Mutating an antibody Fv against a plant S-protein homolog

The target was an S-protein homolog from the tree Handroanthus impetiginosus, possibly a single domain of the full protein.

Target sequence: MAHILKKSVLFFLLYQFFFLQPMAKKCFLTDRFEVHVLNALPPNSPPLFAHCASGDDDLGNRTLSYPNQEFHWSFCESILHNTFFFCTLSWGPKHTYLIAYKSGWNSKCPSFVCTFAAKTDGIYFSGEIPVALKKVINW

Starting heavy-chain and light-chain variable domains: VH: EVQLVQSGAEVKKPGESLRISCKGSGYTFTGYYLTWVRQMPGKGLEWMGRIDPYNSKTNYSPSFQGHVTISADKSISTAYLQWSSLKASDTAMYYCARDSEFLPGVFEYWGQGTLVTVSS VL: DIQMTQSPSSLSASVGDRVTITCRASQSIGSLLNWYQQKPGKAPKLLIYAASTLQSGVPSRFSGSGSGTDFTLTISSLQPEDFATYYCQQAYDSSGITFGQGTKVEIK

A model of the two together, with the target as the first chain:
């Protein structure tokens, strides 16, 4: 039973790797980045509301209602190096705003993944994989 | 430790050119906007404009558009404020400031100021 | 651009007084309002950002409130080191920043 389960999990992971590798679009002359916004709030908290946009893209209003719920997006860094994403976050009476990405952030997100997590006392950030969250904004 | 160190005080005559500097250290210079703020003697703070040192894109307050030039040399982590022809009304304290890491328009770090005196 | 109007332009107060400074924006700026303290000959110091969030290292006697167009900085019990000029600043248009004209707090 355990060996059958291990083989099934390995096959599923390999299937994910080989066949569900999206035809991730390679960026022309620039790097591809990914930004995550994560609800890291306790169970039974009010929902986390997020609205993220750049000059060209509005990612819409997002409601993250339960722990570990997230949304993310990926993009190519602009050839003109003028990419900028901005988010507003609300949790009950608490609110803030943040830069979610700006051209030149390969130094902050060396993994090409930038993660923002809302916790009870503020917003945490990691530019690494696996994530190593550090508080960057108070509520 | 984040520091913004500005060039020293200047005494100039009307019509002269001037470039003052702001050197950033203790952080990745190209990762943050850099802002210039004017304070005329006995007056309040005036936002002059900002530069993104990564791509050299600038935004100017309408009051300063065409009157000053903001630039940066990212190879030496330095931003500049420049006049081609100074006026007596340019007499003021000039500060540089850096945005907070993740909060645009929040000026967490400031230079010590550069006093510019323009008189005949 | 977004005009920021502070009130009063100056006030006199004694140590221990409760001090209230207001700031009005010419349009709604949400909560994207910061407060700075400046002493003569020194650079401004950030006190409060996002209308109500206290900057690290700032004493708890400082507080901020408001949203939309009307904002308040409160010093609950004025101390000798609090005699300074205070500025509000909108961050709603981070490419077109504006400051209030300042409020000078003086010893009575």
């Amino acid at each position: 039973m355990a060996h059958i389960l291990k083989k099934s999990v390995l096959f599923f992971l390999l299937y994910q790797f080989f066949f569900l590798q999206p035809m991730a679009k390679k960026c022309f002359l620039t790097d591809r980045f990914e930004v995550h916004v994560l609800n890291a709030l306790p169970p039974n908290s009010p929902p986390l509301f997020a609205h993220c946009a750049s000059g060209d893209d509005d990612l819409g209003n997002r409601t993250l209602s339960y722990p570990n719920q997230e949304f993310h997006w990926s993009f190519c860094e602009s050839i003109l190096h003028n990419t900028f994403f901005f988010c507003t976050l609300s949790w009950g009476p608490k609110h803030t705003y943040l830069i979610a990405y700006k051209s030149g952030w390969n130094s902050k997100c060396p993994s090409f993944v930038c993660t923002f997590a809302a916790k009870t006392d503020g917003i945490y950030f990691s530019g690494e994989i696996p994530v190593a969250l550090k508080k960057v904004i108070n509520w | 430790e984040v520091q913004l160190v500005q060039s020293g005080a200047e005494v100039k005559k009307p019509g002269e050119s001037l470039r003052i500097s702001c050197k950033g250290s203790g952080y990745t210079f190209t990762g943050y906007y850099l802002t210039w703020v004017r304070q005329m003697p006995g007056k309040g703070l005036e936002w002059m404009g900002r530069i993104d040192p990564y791509n050299s894109k600038t935004n100017y307050s309408p009051s300063f558009q065409g009157h000053v030039t903001i630039s940066a040399d990212k190879s030496i982590s330095t931003a500049y404020l420049q006049w081609s022809s100074l006026k007596a009304s340019d007499t003021a304290m000039y500060y540089c400031a850096r945005d907070s890491e993740f909060l645009p328009g929040v000026f967490e770090y400031w230079g010590q100021g550069t006093l510019v005196t323009v008189s005949s | 651009d977004i005009q920021m109007t502070q009130s009063p332009s100056s006030l006199s107060a004694s140590v221990g007084d409760r001090v209230t400074i207001t700031c009005r924006a010419s349009q709604s700026i949400g909560s994207l309002l910061n407060w700075y303290q400046q002493k003569p000959g020194k650079a401004p110091k950030l006190l409060i950002y996002a209308a109500s969030t206290l900057q690290s290292g700032v004493p708890s006697r400082f507080s901020g409130s408001g949203s939309g167009t009307d904002f308040t900085l409160t010093i609950s019990s004025l101390q000798p080191e609090d005699f300074a000029t205070y500025y509000c600043q909108q961050a709603y248009d981070s490419s077109g920043i504006t400051f209030g004209q300042g409020t000078k707090v003086e010893i009575k």

Residues were numbered sequentially along each chain, not by an antibody scheme. The site combined target strands bearing Phe86, Tyr97, Ile99, Lys102, Phe116, Phe125, Val136 and Ile137 with a loop bearing Trp105, Ser107 and Lys108. It thus offered both nonpolar surface and positive charge. At the start, heavy-chain CDR-H3 lay against the nonpolar residues, while CDR-H1 and CDR-H2 reached the lysines and the region around target His81.

Every structure and outcome here came from computational prediction, not from an assay. Each round mutated the best design so far, the incumbent, and was judged against it.

In round 1, the variant with heavy-chain p.Thr28Ile, p.Glu101Leu and p.Pro104Leu had far poorer predicted recognition of the target. In CDR-H3, Glu101 had formed a salt bridge with target Lys108, and Pro104 had rested on target Phe86, Tyr97 and Ile99; heavy-chain Thr28 had no stable contact. The variant could not be placed reliably, so no single mutation could be blamed.

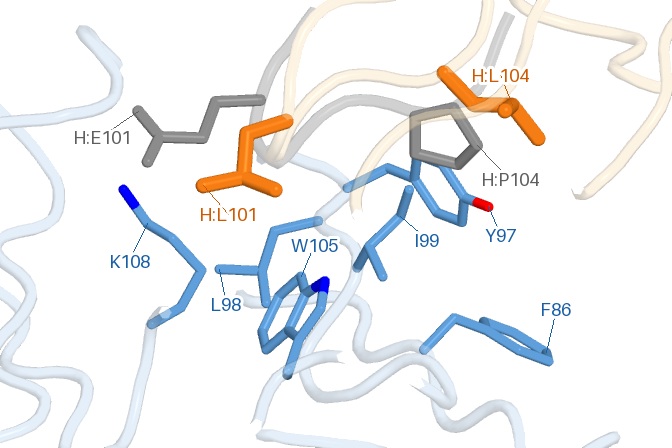
Heavy-chain p.Pro104Leu and p.Glu101Leu near target Tyr97, Ile99 and Lys108, with old side chains gray, new ones orange and target residues blue. Each close-up shows one of several predicted models, with close polar atoms joined by dashes; the text counts only contacts that most of the models share.

Round 2 compared heavy-chain p.Tyr54Ser with the incumbent, and the computed outcome was strongly negative for binding. This CDR-H2 tyrosine had lain against target His81, Ser103 and Gly104, whereas serine only grazed that area. Serine kept a hydroxyl but lacked the ring, suggesting that the broad aromatic surface was what mattered.

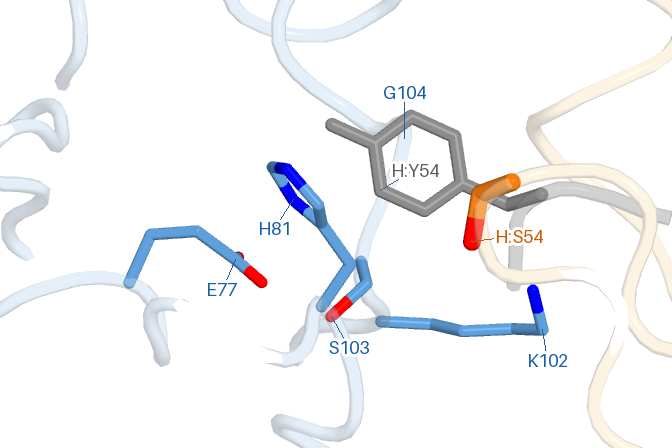
Heavy-chain p.Tyr54Ser beside target His81, Ser103 and Gly104.

Following heavy-chain p.Gly31Asp and p.Glu101Leu in round 3, the Fv was predicted to bind much more weakly. Asp31, in CDR-H1, gained a hydrogen bond to target Ser107 and a salt bridge to Lys108. Leu101 gave up its predecessor's bridge to that lysine and leaned on it and target Trp105 instead. Heavy-chain Tyr32 lost its hydrogen bond to Lys108, and heavy-chain Leu103 left target Tyr97. These exchanges did not readily explain so large a loss.

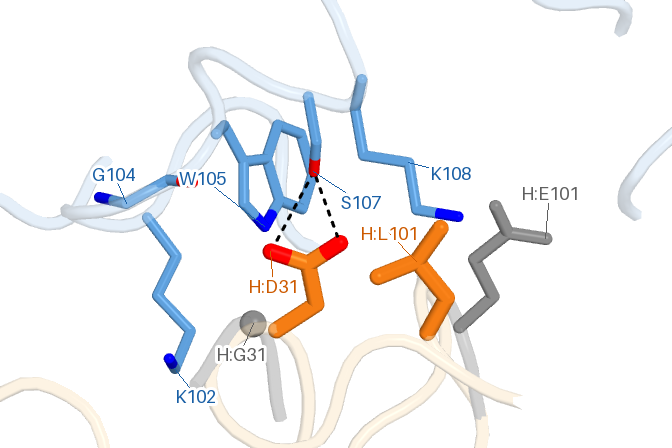
Heavy-chain p.Gly31Asp and p.Glu101Leu with target Trp105, Ser107 and Lys108.

In round 4, heavy-chain p.Tyr54Arg with p.Leu103Asp sharply weakened predicted binding. No dependable pose emerged. Arginine replaced the ring with a positive charge near target Lys102, and aspartate put a negative charge where leucine had covered target Tyr97 and Ile137. Either could plausibly have done the damage.

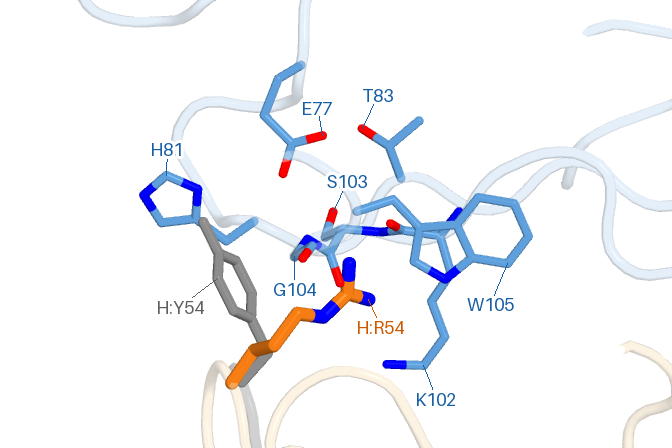
Heavy-chain p.Tyr54Arg, laid onto the earlier pose, near target His81, Lys102 and Ser103.

Round 5 examined heavy-chain p.Asn55Tyr with light-chain p.Leu32Ile and p.Thr53Leu, and the result was a loss in predicted binding relative to the incumbent. Heavy-chain Tyr55 still hydrogen-bonded to target His81 and also reached Ser103 and Gly104. Light-chain Ile32 added target Phe86 to its Tyr97 contact, and light-chain Leu53 traded target Asn138 for Thr96. However, heavy-chain Tyr32, Tyr33 and Tyr54 each lost a contact, so the new interactions may have come at the expense of established ones.

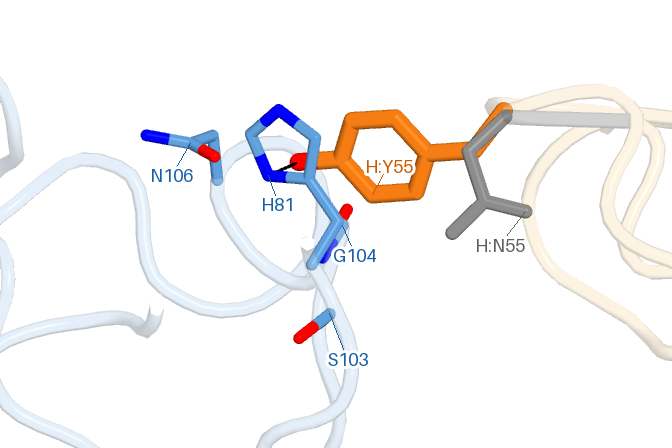
Heavy-chain p.Asn55Tyr by target His81, Ser103 and Gly104, with the old binder laid onto the new pose.

In round 6, heavy-chain p.Gly31Asp and p.Ser100Asn with light-chain p.Leu32Phe likely favored complex formation, according to the prediction. Heavy-chain Asp31 settled against target Lys108, although heavy-chain Tyr32 lost its hydrogen bond there. Asn100, like the serine, had no stable contact. Light-chain Phe32 met target Tyr97 as leucine had. An acid near a lysine and a ring against a ring were both plausible benefits, but neither was isolated. All three mutations entered the incumbent.

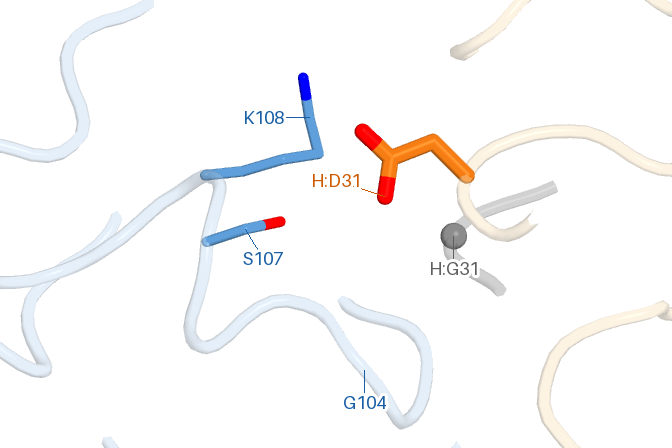
Heavy-chain p.Gly31Asp near target Ser107 and Lys108.

In the round 7 variant, heavy-chain p.Thr28Ile and p.Pro104Leu, predicted recognition was essentially intact. Ile28 merely brushed target Ser107. Leu104 kept proline's contact with target Ile99 and a backbone hydrogen bond to Tyr97, but no longer packed against Phe86 or Tyr97. The pair was tolerated here, yet offered no advantage and was not kept.

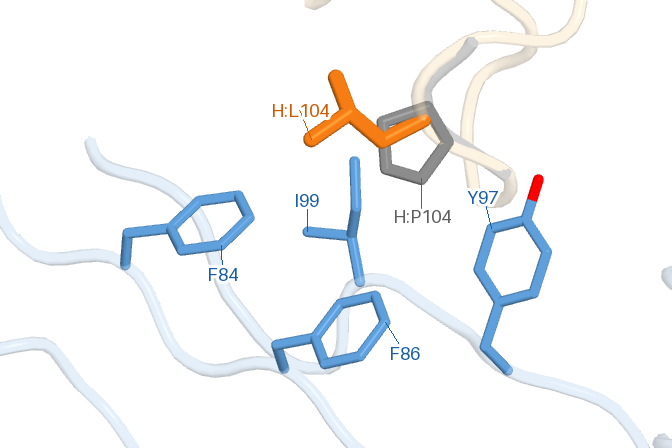
Heavy-chain p.Pro104Leu with target Phe86, Tyr97 and Ile99.

Round 8 set heavy-chain p.Glu101Met and p.Phe102Asp with light-chain p.Phe32His against the incumbent; the computed outcome was heavily negative, with no trustworthy pose. Heavy-chain Phe102 had nestled among target Trp105, Phe116, Phe125, Val136 and Ile137, its backbone hydrogen-bonded to that of Ile99. Burying a carboxylate there would be costly, making aspartate the leading suspect. Still, the variant also removed the glutamate that paired with target Lys108 and altered the ring facing Tyr97.

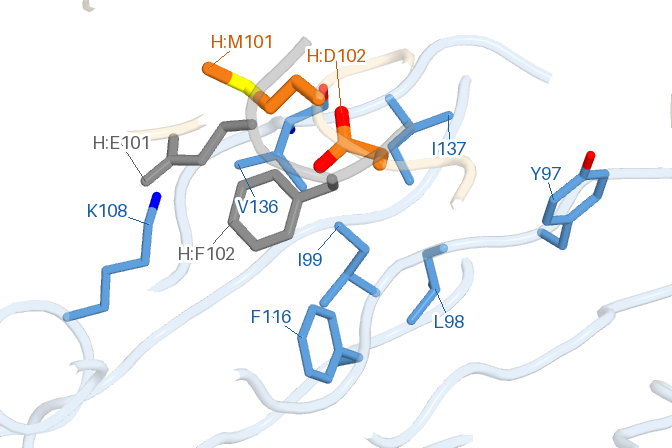
Heavy-chain p.Phe102Asp and p.Glu101Met among target Ile99, Lys108, Phe116, Val136 and Ile137.

Following heavy-chain p.Glu101Leu and p.Pro104Leu in round 9, the Fv was predicted to bind more strongly, and both were carried forward. Leu101 exchanged the salt bridge for packing against target Trp105 and Lys108, while Leu104 moved from target Phe86 and Tyr97 toward Phe84 and Lys102, retaining Ile99. The pose shifted. Heavy-chain Thr28 and Asp31 engaged target Lys134, the heavy-chain Thr30 backbone bonded to Lys108, and heavy-chain Tyr33 and Asp52 left Lys102 for Lys108. Both leucines had appeared in round 1, but alongside Ile28 and without the round 6 mutations, so their value apparently depended on context.

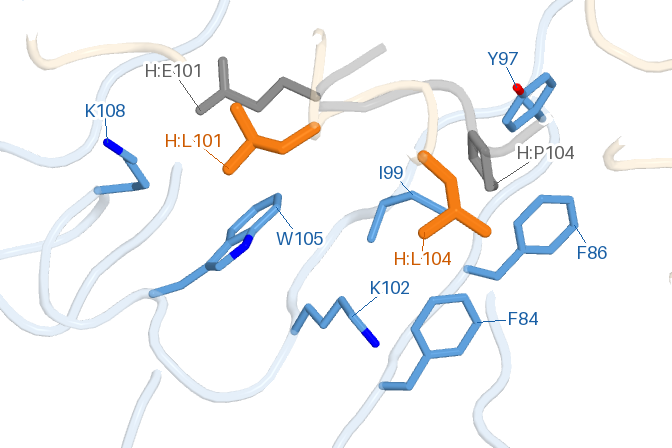
Heavy-chain p.Pro104Leu and p.Glu101Leu with target Phe84, Ile99, Lys102, Trp105 and Lys108.

In round 10, heavy-chain p.Tyr32Gln weakened predicted binding. The CDR-H1 tyrosine had lightly touched target Lys108, Lys135 and Val136; glutamine only grazed Val136. Light-chain Thr53 gained a hydrogen bond to target His95, but heavy-chain Tyr33, Asp52 and Leu104 each lost a contact. The ring may have steadied its neighbors in a way that a flexible, polar side chain could not.

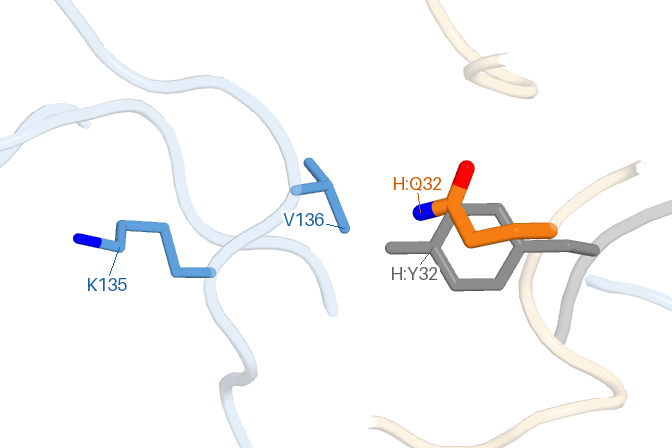
Heavy-chain p.Tyr32Gln beside target Lys135 and Val136.

Round 11 examined heavy-chain p.Asp52Ser, p.Tyr54Lys and p.Phe102Tyr, and the result was a large predicted loss relative to the incumbent. The complex could not be modelled with confidence. Asp52 had bonded to target Ser107 and Lys108, and Tyr54 had rested on Ser107. The mutations removed an acid and added a base near that target lysine, while introducing a hydroxyl at the nonpolar site of heavy-chain Phe102. Their separate effects remained unknown.

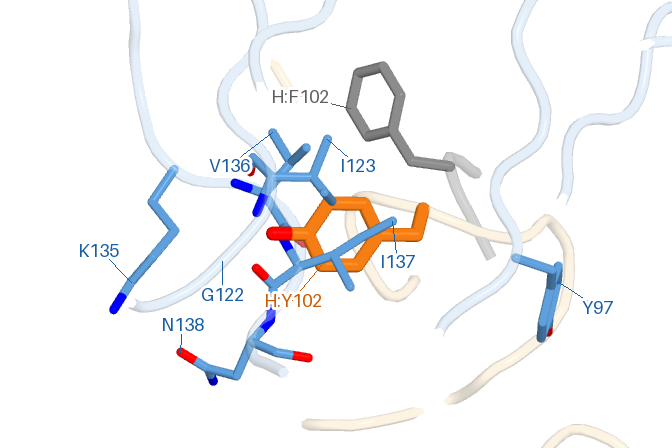
Heavy-chain p.Phe102Tyr, laid onto the earlier pose, near target Tyr97, Val136 and Ile137.

In round 12, heavy-chain p.Tyr33Glu with p.Tyr54Leu was predicted to strongly disfavor complex formation. The tyrosines had lain on target Lys108 and Ser107, respectively; Glu33 instead met Lys102, and Leu54 met His81 and Ser103. The Fv slid toward its earlier arrangement, with heavy-chain Asp52 again bridging to target Lys102 and the CDR-H1 links to target Lys134 gone. One or both rings probably helped hold the newer pose.

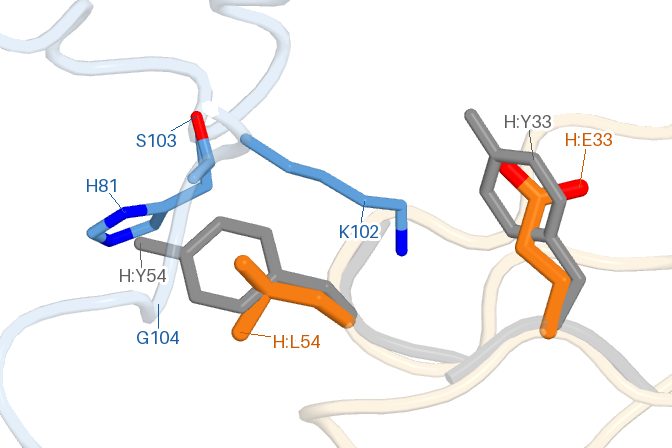
Heavy-chain p.Tyr54Leu and p.Tyr33Glu by target His81, Lys102 and Ser103, with the old binder laid onto the new pose.

In the round 13 variant, heavy-chain p.Asp52Phe with light-chain p.Phe32Gly and p.Ser94Ala, predicted recognition was much poorer, and no credible pose was found. Each mutation removed useful chemistry: the heavy-chain carboxylate facing target Ser107 and Lys108, the light-chain ring covering target Phe86, Tyr97 and Ile99, and the light-chain hydroxyl bonded to target Lys102. The loss could not be divided among them.

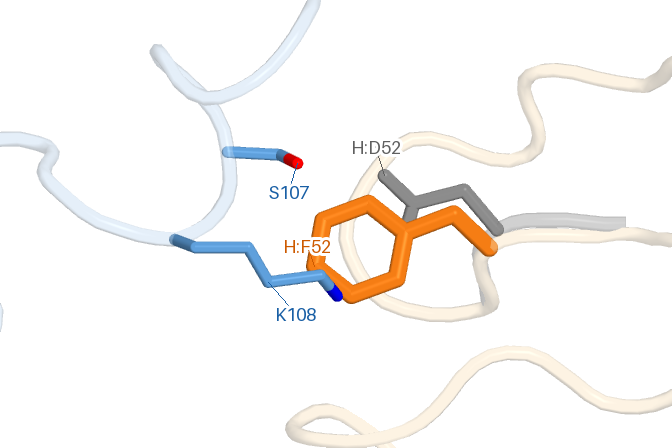
Heavy-chain p.Asp52Phe, laid onto the earlier pose, near target Ser107 and Lys108.

Round 14 compared heavy-chain p.Tyr32Phe with the incumbent; the computed outcome was positive for binding, and the mutation was adopted. Without the hydroxyl, the ring packed against target Val136, which tyrosine had only skimmed. The gain came even though heavy-chain Asp31 lost its salt bridge to target Lys134. Together with the glutamine result, this suggested that the position preferred a nonpolar ring.

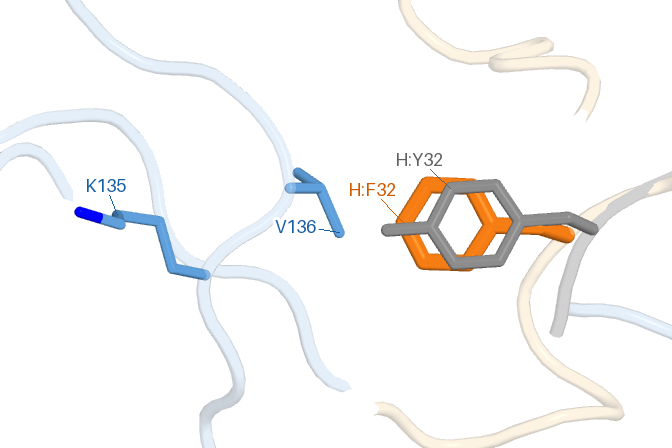
Heavy-chain p.Tyr32Phe next to target Lys135 and Val136.

Following heavy-chain p.Asp52Thr in round 15, the Fv was predicted to bind far more weakly and had no reliable pose. Aspartate had supplied a hydrogen bond to target Ser107 and a salt bridge to Lys108. Threonine, though similar in size, was neutral and branched. This lone mutation pointed to a need for the carboxylate, consistent with the losses in the serine and phenylalanine variants.

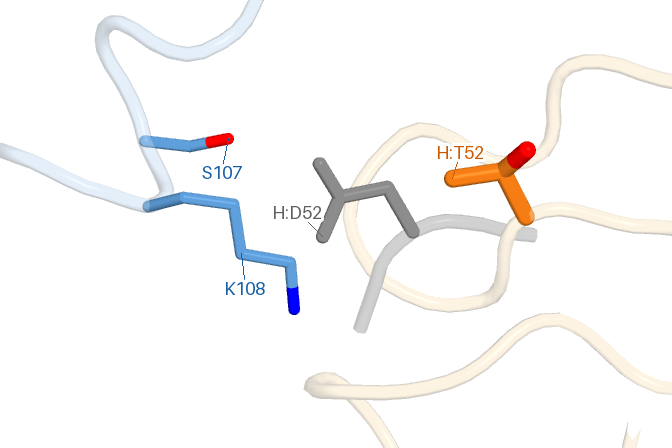
Heavy-chain p.Asp52Thr facing target Ser107 and Lys108.

In round 16, light-chain p.Thr53Val had no appreciable effect on predicted binding. This CDR-L2 position had touched target Asn138 and Trp139 at the start, but now neither residue made a lasting contact, which probably explained the indifference. Light-chain Phe32 picked up target Ile99 without evident benefit, and the incumbent stayed.

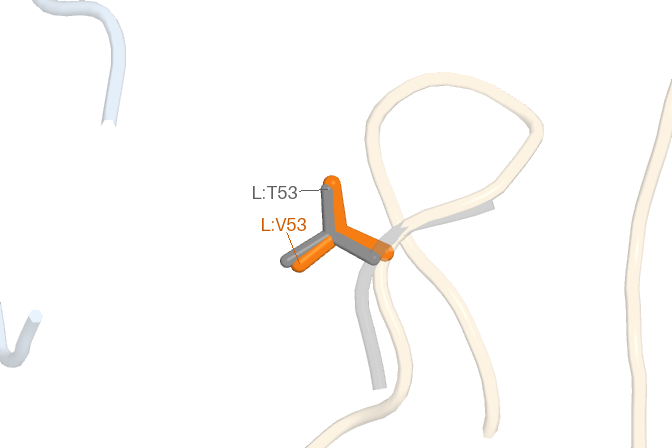
Light-chain p.Thr53Val, with no target residue close enough to be drawn.

Round 17 examined heavy-chain p.Tyr33Val and p.Leu101Phe with light-chain p.Ser94Glu, and the result was a steep predicted loss against the incumbent. Heavy-chain Val33 lost tyrosine's contact with target Lys108, and Phe101 kept that lysine but lost target Trp105. Light-chain Glu94 formed a salt bridge with target Lys102, and heavy-chain Asp31 regained one with Lys134. These apparently could not offset a loosened grip elsewhere, as heavy-chain Thr30, Phe32 and Asp52 lost contacts with target Lys108, Val136 and Ser107, respectively.

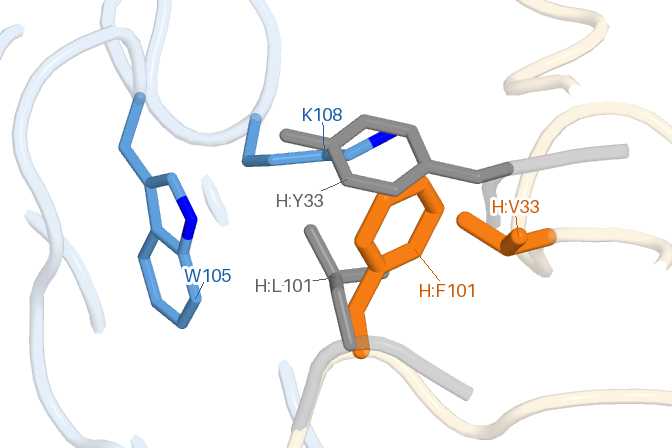
Heavy-chain p.Leu101Phe and p.Tyr33Val with target Trp105 and Lys108.

The best design overall was the round 14 variant, which had a confidently modelled interface and far better predicted binding than the start. It carried heavy-chain p.Gly31Asp, p.Tyr32Phe, p.Ser100Asn, p.Glu101Leu and p.Pro104Leu, plus light-chain p.Leu32Phe.

Final sequences: VH: EVQLVQSGAEVKKPGESLRISCKGSGYTFTDFYLTWVRQMPGKGLEWMGRIDPYNSKTNYSPSFQGHVTISADKSISTAYLQWSSLKASDTAMYYCARDNLFLLGVFEYWGQGTLVTVSS VL: DIQMTQSPSSLSASVGDRVTITCRASQSIGSFLNWYQQKPGKAPKLLIYAASTLQSGVPSRFSGSGSGTDFTLTISSLQPEDFATYYCQQAYDSSGITFGQGTKVEIK

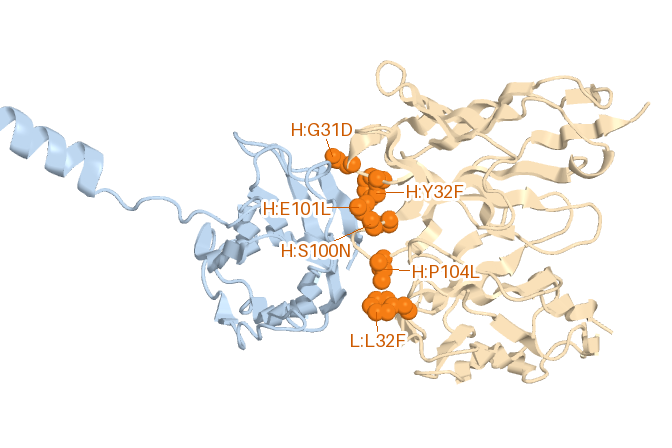
The whole final complex, with the target pale blue, the binder pale orange and side chains that differ from the start as orange spheres.

The predictions favored a nonpolar CDR-H3 against this target. Heavy-chain Phe102 sat among target Trp105, Phe116, Phe125, Val136 and Ile137, flanked by heavy-chain leucines at 101, 103 and 104 that covered target Trp105, Tyr97 and Ile99. Backbone hydrogen bonds to target Tyr97 and Ile99 secured the loop, and heavy-chain Asn100 bonded to the target Val136 backbone. Around this core, the predictions favored an aspartate at heavy-chain 52 for target Ser107 and Lys108, tyrosines at heavy-chain 33 and 54 against the same target loop, and phenylalanine at heavy-chain 32 on target Val136. Light-chain Phe32 and Tyr49 added rings against target Phe86 and Tyr97.

The clearest things to avoid, each predicted from a single mutation, were neutralizing heavy-chain Asp52, shrinking heavy-chain Tyr54 and making heavy-chain position 32 polar. Replacing heavy-chain Tyr33 or adding polarity at heavy-chain 102 or 103 also looked unfavorable, though these were tested only in combination. Extra salt bridges were no guarantee of a predicted gain when the surrounding packing suffered.